# Nanobody variants against a regulator of ribonuclease activity B domain

The target is a regulator of ribonuclease activity B domain-containing protein from Alphaproteobacteria.

Target sequence: MSLFEDNATILRKIESDGNDLGSPRSIDFCHIFPDKISADAFAQVAETEGFAIAVEEVERETNPWDVTVSKEMTPTCSAITDTEERLDALARSYQGRADGWGFFNV

Starting nanobody, numbered sequentially along the chain: EVQLVESGGRLVRTGGSLRLSCAASGFLSLRYAMGWFRQAPGKEREVVAAISQFNGETWHADFVKGRFTISRDNAKNTVYLQMNSLKPEDTAVYYCAALKMVGWNGESNADYWGQGTQVTVSS

Predicted starting complex, target first:
Amino acid sequence: MSLFEDNATILRKIESDGNDLGSPRSIDFCHIFPDKISADAFAQVAETEGFAIAVEEVERETNPWDVTVSKEMTPTCSAITDTEERLDALARSYQGRADGWGFFNV
Amino acid sequence: EVQLVESGGRLVRTGGSLRLSCAASGFLSLRYAMGWFRQAPGKEREVVAAISQFNGETWHADFVKGRFTISRDNAKNTVYLQMNSLKPEDTAVYYCAALKMVGWNGESNADYWGQGTQVTVSS
């Protein structure tokens, strides 16, 4: 199943649970890195592309550096998938990779 | 491993105020939001309020809007629930929880729960 199809399934579930997906909201895209230098380099580029960023070390043996980047967008499947793919490619150029996305919702 | 410890629950009169605290021990990544839930006798547990660790965005259930306020002190790794204008209907065990953000694999999950603190509001 493609990344687009996976994200469509996720978004359908979120909508069926009563969430409004038709309005812009802050979407978080998560990435993991092997060291702080790599994480910081990715975060700096993402920030220049208009994302809010947060870098943290977590308790994980492999790739213990998380970089979360966030931007306001309408959470359509195409917008999320395109953004996720672009950020994954960027992260991989700094020895990291994408590790999911989400948004604050209750 | 993360542990959440609630405190501050007690008996108060109708119209009174109370502040609940939830201290988190251990590491809790920014991927979690923090929230307060409550469960009254014979009722299902319900979400009261939540706060994002990433940007501080808050949410409050309609039945508490204008009366309860969630807040967070990052320096103390503590989340608060300020409860004002308390009613007998607010009598419940209040639980703190760490909530995994929605969309991570299409699900909203609470991974960590406190033991609960009793709030009793008398007439």

Every structure and outcome here is a computational prediction, not a measurement.

## Trial 1: F54Y

The binder's F54, in CDR2, rests against target strand residues A52, I53, A54, T68 and S70. Swapping it for tyrosine scores below the starting design, which remains the reference. No reliable pose emerges, perhaps because the added hydroxyl lacks room.

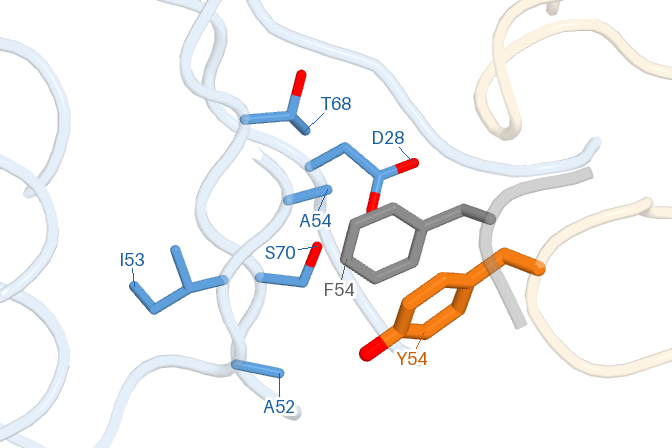
F54Y near target A54, T68 and S70, with the old side chain gray, the new one orange and target residues blue. Here and below, any dashes link polar atoms that lie close in one sampled model; a bond that most other predictions lack is treated as absent in the text.

## Trial 2: G103I/N105L

In the binder's CDR3, G103 grazes target I10, I14, W101 and G102, while binder N105 just brushes I10. The double swap ranks lower and cannot be placed confidently. The loop may need glycine's compactness, though either change could be responsible.

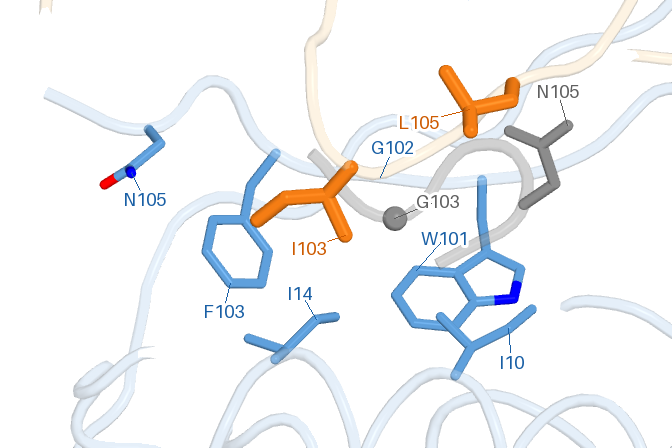
G103I/N105L beside target I10, I14, W101 and G102.

## Trial 3: S52N/G106A

Binder S52, in CDR2, touches target F104, while G106 in CDR3 has no steady partner. The pair ranks about level with the reference and is not kept.

N52 adds a hydrogen bond to target D28, but the pose shifts. Binder V47 leaves target V106, and binder V102 loses target I14 and its backbone bond to F103. The gain and losses plausibly cancel.

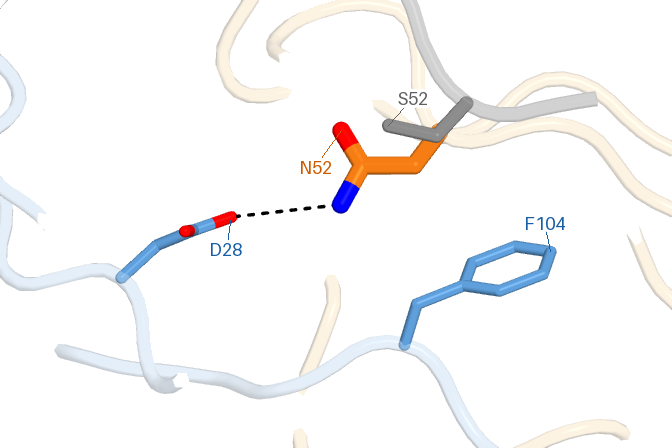
S52N with target D28 and F104.

## Trial 4: A50F

The binder's A50, in CDR2, lies against target loop residue F104. Phenylalanine here is computed to be unfavorable. The prediction settles on no clear arrangement, and a ring may simply overfill the space alanine occupies.

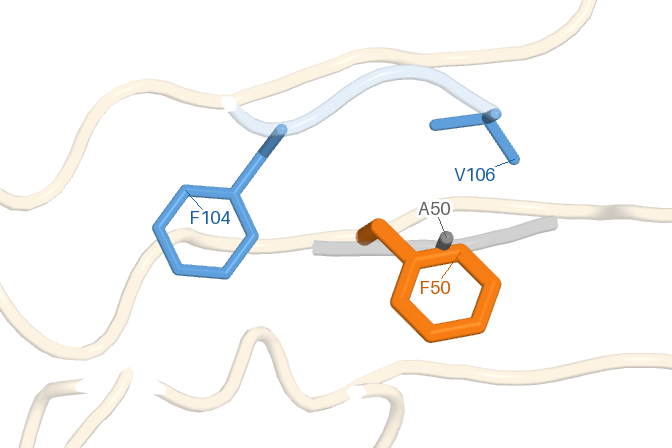
A50F beside target F104 and V106.

## Trial 5: V102F

In CDR3, binder V102 contacts target I14, F103 and N105, and hydrogen-bonds to F103 backbone to backbone. The phenylalanine variant ranks lower, with no dependable pose. Its bulk could hold the two backbones apart.

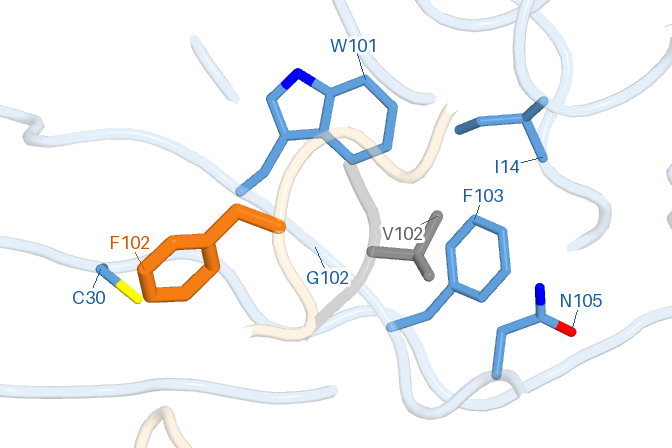
V102F laid onto the reference pose, near target I14, F103 and N105.

## Trial 6: W104K

Binder W104, also in CDR3, lies on target C30 and G100 and shares a backbone hydrogen bond with W101. With lysine, the modelled interface improves greatly, and this variant becomes the reference.

K104 keeps the backbone bond, packs against target I10, G100 and W101, and reaches two helix residues, hydrogen-bonding to N7 and forming a salt bridge with E84. Binder M101 gains target C30 and W101, although binder A50, S52 and E57 release target F104. Lysine probably suits the site because its hydrocarbon stem can pack while its charged tip meets the acid.

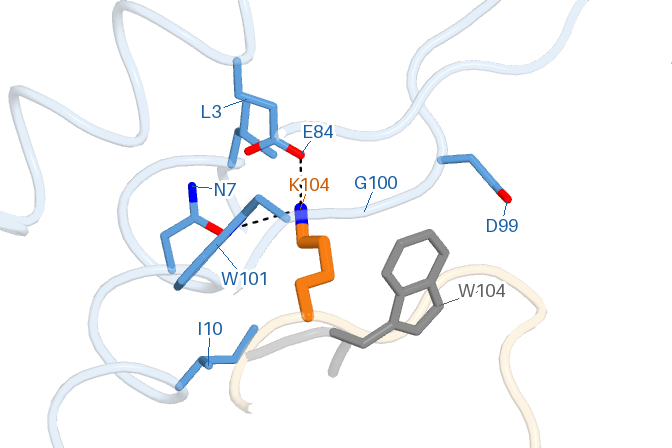
W104K among target N7, I10, E84 and W101.

## Trial 7: L30S/K104F

Binder L30, in CDR1, leans on target E56 and bonds to it through the backbone, while binder K104 pairs with target E84. Swapping both scores far below the reference and leaves the pose uncertain. Phenylalanine cannot form the salt bridge, a likely cost, though serine may contribute.

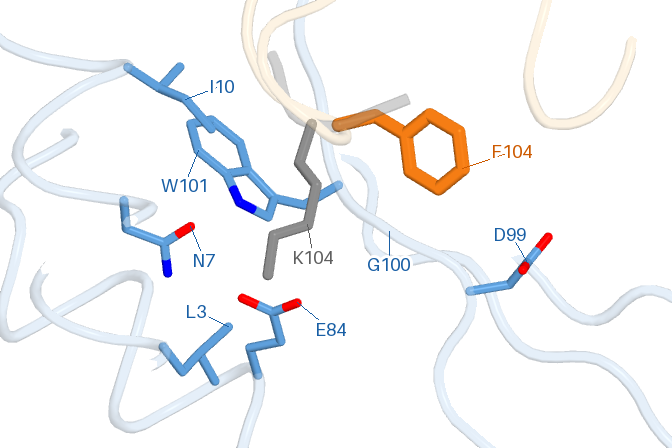
K104F near target N7, I10, E84 and W101.

## Trial 8: F27A/G106R

In CDR1, binder F27 covers target loop residues V58 and E59, and binder G106 now has a backbone bond to target D99. Together the swaps are computed to be unfavorable. A27 makes no lasting contact, and R106 touches D99 without that bond. Either loss could matter.

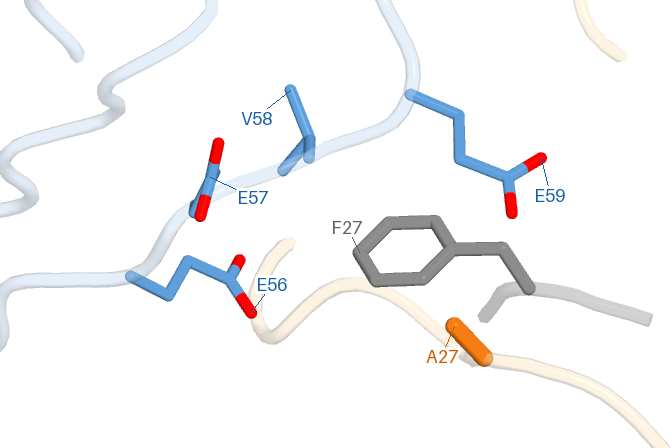
F27A beside target V58 and E59.

## Trial 9: F54S/M101L

Binder F54 sits on the target strands around A54 and T68, while M101 in CDR3 spans target C30 and W101 through F104. The ranking is essentially unchanged, so the reference stays.

S54 trades its packing for a hydrogen bond to target D28, and binder N55 gains one to target S26. L101 loses target C30 and W101. The new polar bonds may offset the thinner packing.

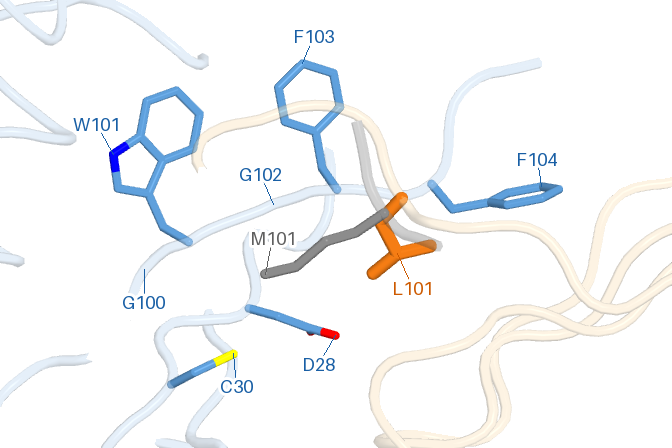
M101L with target C30, W101, G102, F103 and F104.

## Trial 10: F54T/S108P

This trial replaces binder F54 on the same strand patch, along with S108, a CDR3 residue with no stable target contact. The variant scores above the reference, and both swaps carry forward.

T54 hydrogen-bonds to target D28 and touches T68. Binder N55 bonds to target S26, while binder K104 loses its bond to target N7. P108 still has no steady partner but might stiffen the loop, so the credit cannot be assigned.

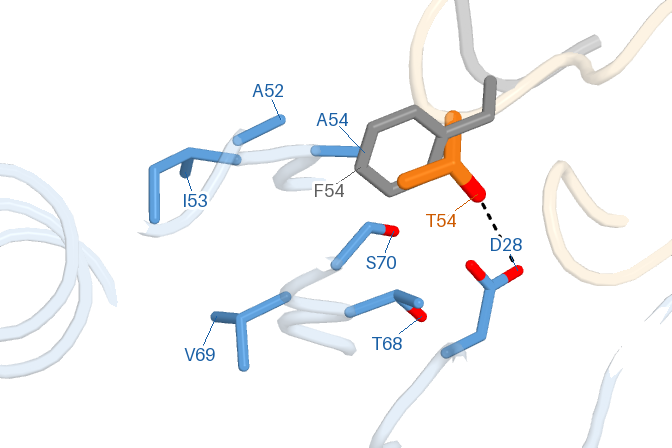
F54T among target D28, A54, T68 and S70.

## Trial 11: N55G/V102A

Binder N55 supplies the CDR2 bond to target S26, and binder V102 nestles against target I14 and F103. With both shortened, the modelled interface deteriorates sharply.

A102 retains its partners and backbone bond, but G55 loses contact and neighboring T54 lets go of target D28 and T68. That suggests a loosened CDR2, without clearing the alanine.

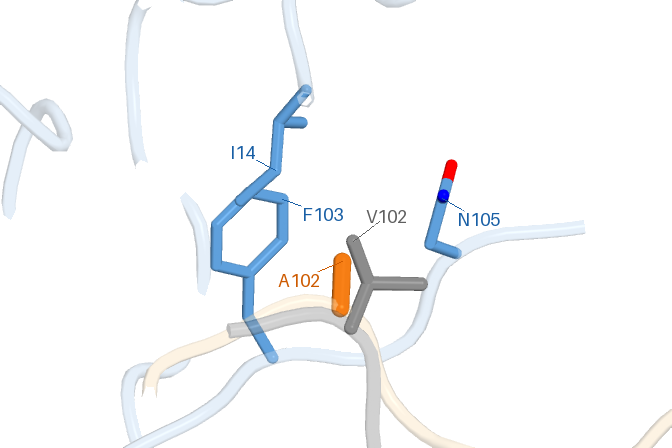
V102A with target I14, F103 and N105.

## Trial 12: K104F

Binder K104, which touches target I10 and W101 and pairs with E84, is now swapped alone. Phenylalanine ranks far lower.

The ring lies on target C30, D99, G100 and W101, and the backbone bond survives. The E84 salt bridge disappears, as does one between binder E107 and target R60. Aromatic packing apparently cannot replace these charge pairs.

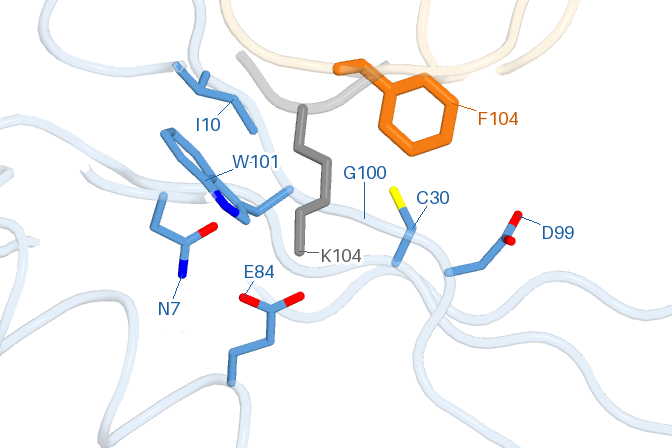
K104F among target C30, E84, D99 and W101.

## Trial 13: L30R/K104F

Arginine replaces binder L30 beside target E56, and phenylalanine replaces the lysine facing target E84. The combination is computed to be strongly unfavorable and yields no trustworthy pose. Since K104F is costly by itself, this says little about arginine.

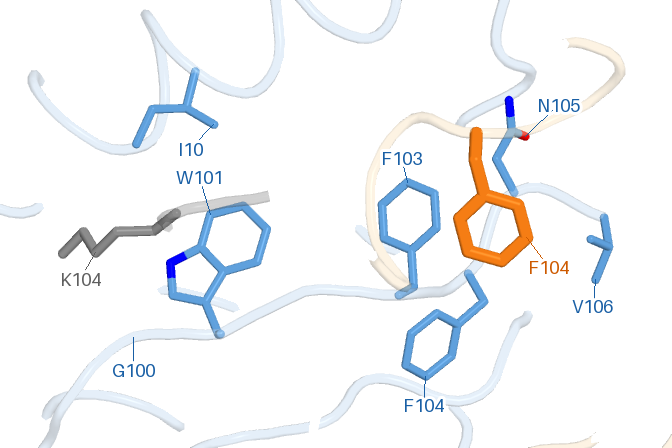
K104F laid onto the reference pose, near target I10, G100 and W101.

## Trial 14: L30S

Here only binder L30 changes, at its contact with target strand residue E56. Serine scores below the reference.

S30 keeps the backbone bond and exchanges packing for another hydrogen bond to E56, while binder T54 slips off target T68. Leucine's packing seems worth more than a polar bond that must compete with water.

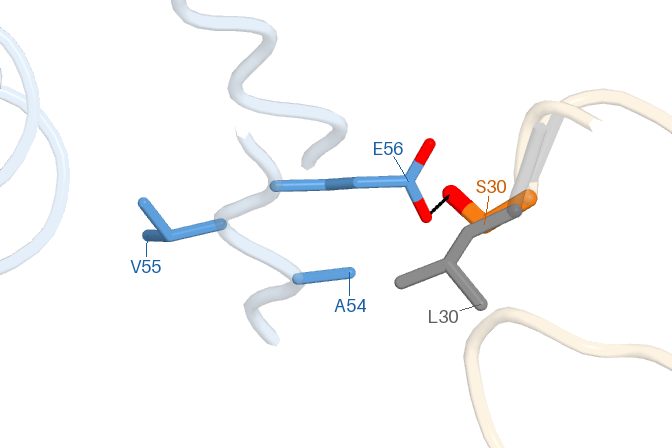
L30S beside target A54, V55 and E56.

## Trial 15: K104W

Tryptophan returns in place of binder K104, the partner of target I10, E84 and W101. The modelled interface deteriorates greatly.

W104 contacts target C30, G100 and W101 but has neither the salt bridge nor the backbone bond, and binder M101 loses target F104. This again points to the value of the positive charge.

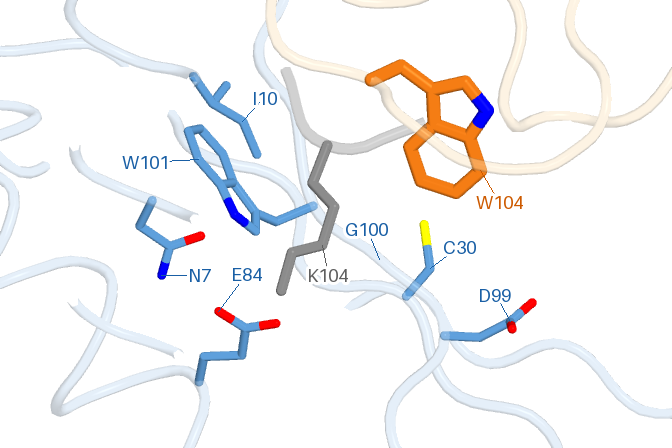
K104W among target C30, E84, G100 and W101.

## Trial 16: L30K/T54Q

Binder L30 holds target E56, while binder T54 bonds to target D28 and touches T68. The double swap ranks far lower.

K30 still touches E56 but loses the backbone bond and forms no salt bridge. Q54 bonds to T68 instead of D28. These long, flexible side chains may fit poorly, and opposite charges do not pair just by being neighbors.

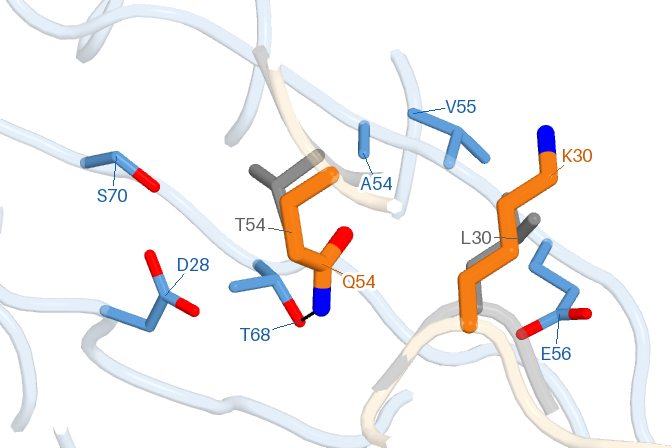
L30K/T54Q with target D28, E56 and T68.

## Trial 17: F27H/T54V

Binder F27 now lies across target E56, V58 and E59, and binder T54 engages target D28 and T68. The swaps are computed to be favorable, giving a new reference.

H27 only skims the target. V54 gives up the D28 bond but covers target A52, I53, A54, T68 and S70, and binder E57 gains a hydrogen bond to target S26. Compact nonpolar packing is a plausible cause, though neither swap is tested alone.

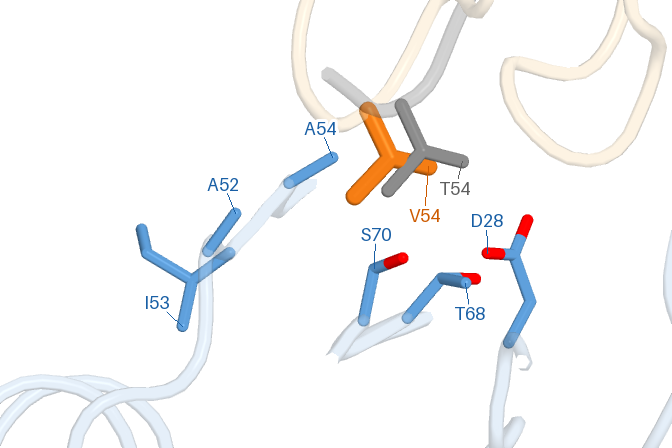
T54V among target D28, A52, I53, A54, T68 and S70.

## Trial 18: R31L/M101Q

In CDR1, binder R31 touches target C30 and forms salt bridges with D66 and D99, despite the target's nearby R60. Binder M101 contacts target D28, C30, W101, G102 and F104. The variant scores far below the reference, with no convincing placement. Removing the charge, making methionine's site more polar, or both could explain it.

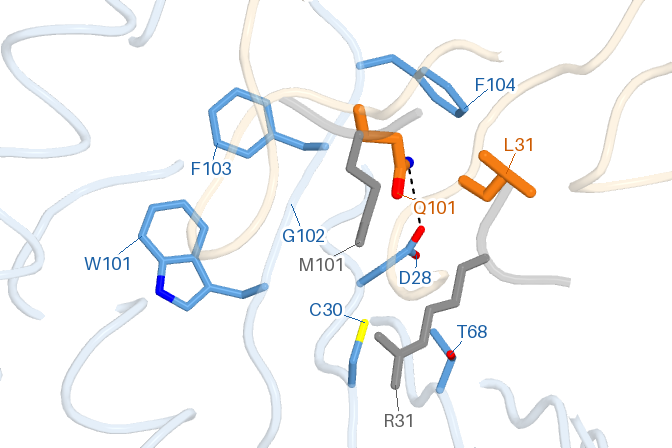
R31L/M101Q near target D28, C30, W101 and F104.

## Trial 19: R31G/G103R

Glycine replaces binder R31 at target D66 and D99, and arginine replaces binder G103, which lightly brushes target I10, I14, W101 and G102. The pair ranks far lower, and its pose is unresolved. Lost salt bridges and a crowded CDR3 are both reasonable suspects.

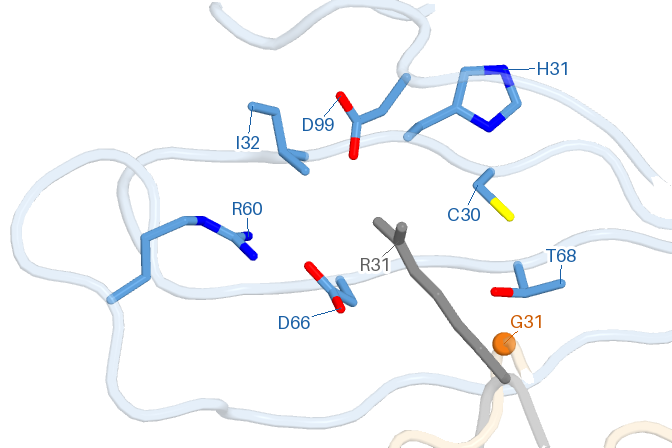
R31G with target C30, R60, D66 and D99.

## The design with F27H/F54V/W104K/S108P

The best design overall comes from trial 17. It ranks far above the start, and its interface is predicted with confidence.

Final sequence: EVQLVESGGRLVRTGGSLRLSCAASGHLSLRYAMGWFRQAPGKEREVVAAISQVNGETWHADFVKGRFTISRDNAKNTVYLQMNSLKPEDTAVYYCAALKMVGKNGEPNADYWGQGTQVTVSS

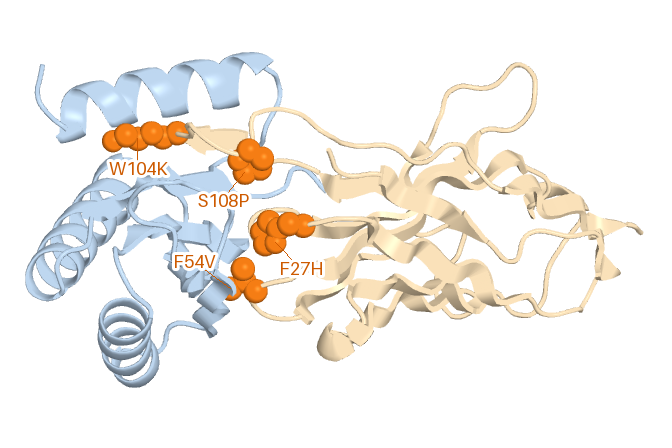
The final complex, with the target pale blue, the binder pale orange and the side chains that differ from the start as orange spheres.

## What this target wants from a binder

The predictions most clearly favor lysine at binder position 104, within reach of target E84. Beside it, CDR3 makes backbone bonds to target W101 and F103, with binder M101 and V102 supplying nonpolar packing.

In CDR1, they favor leucine at 30 against target E56 and probably arginine at 31 for target D66 and D99. In CDR2, they lean toward a compact, branched valine or threonine at 54, with N55 bonding to target S26. Support for those choices at 31, 54 and 55 comes from paired swaps, and the separate value of binder H27 and P108 is unknown.

The predictions disfavor aromatic rings at binder 104, phenylalanine at 50 or 102, tyrosine at 54 and serine at 30. Bulky replacements for binder G103 also look risky, although each comes with a second swap.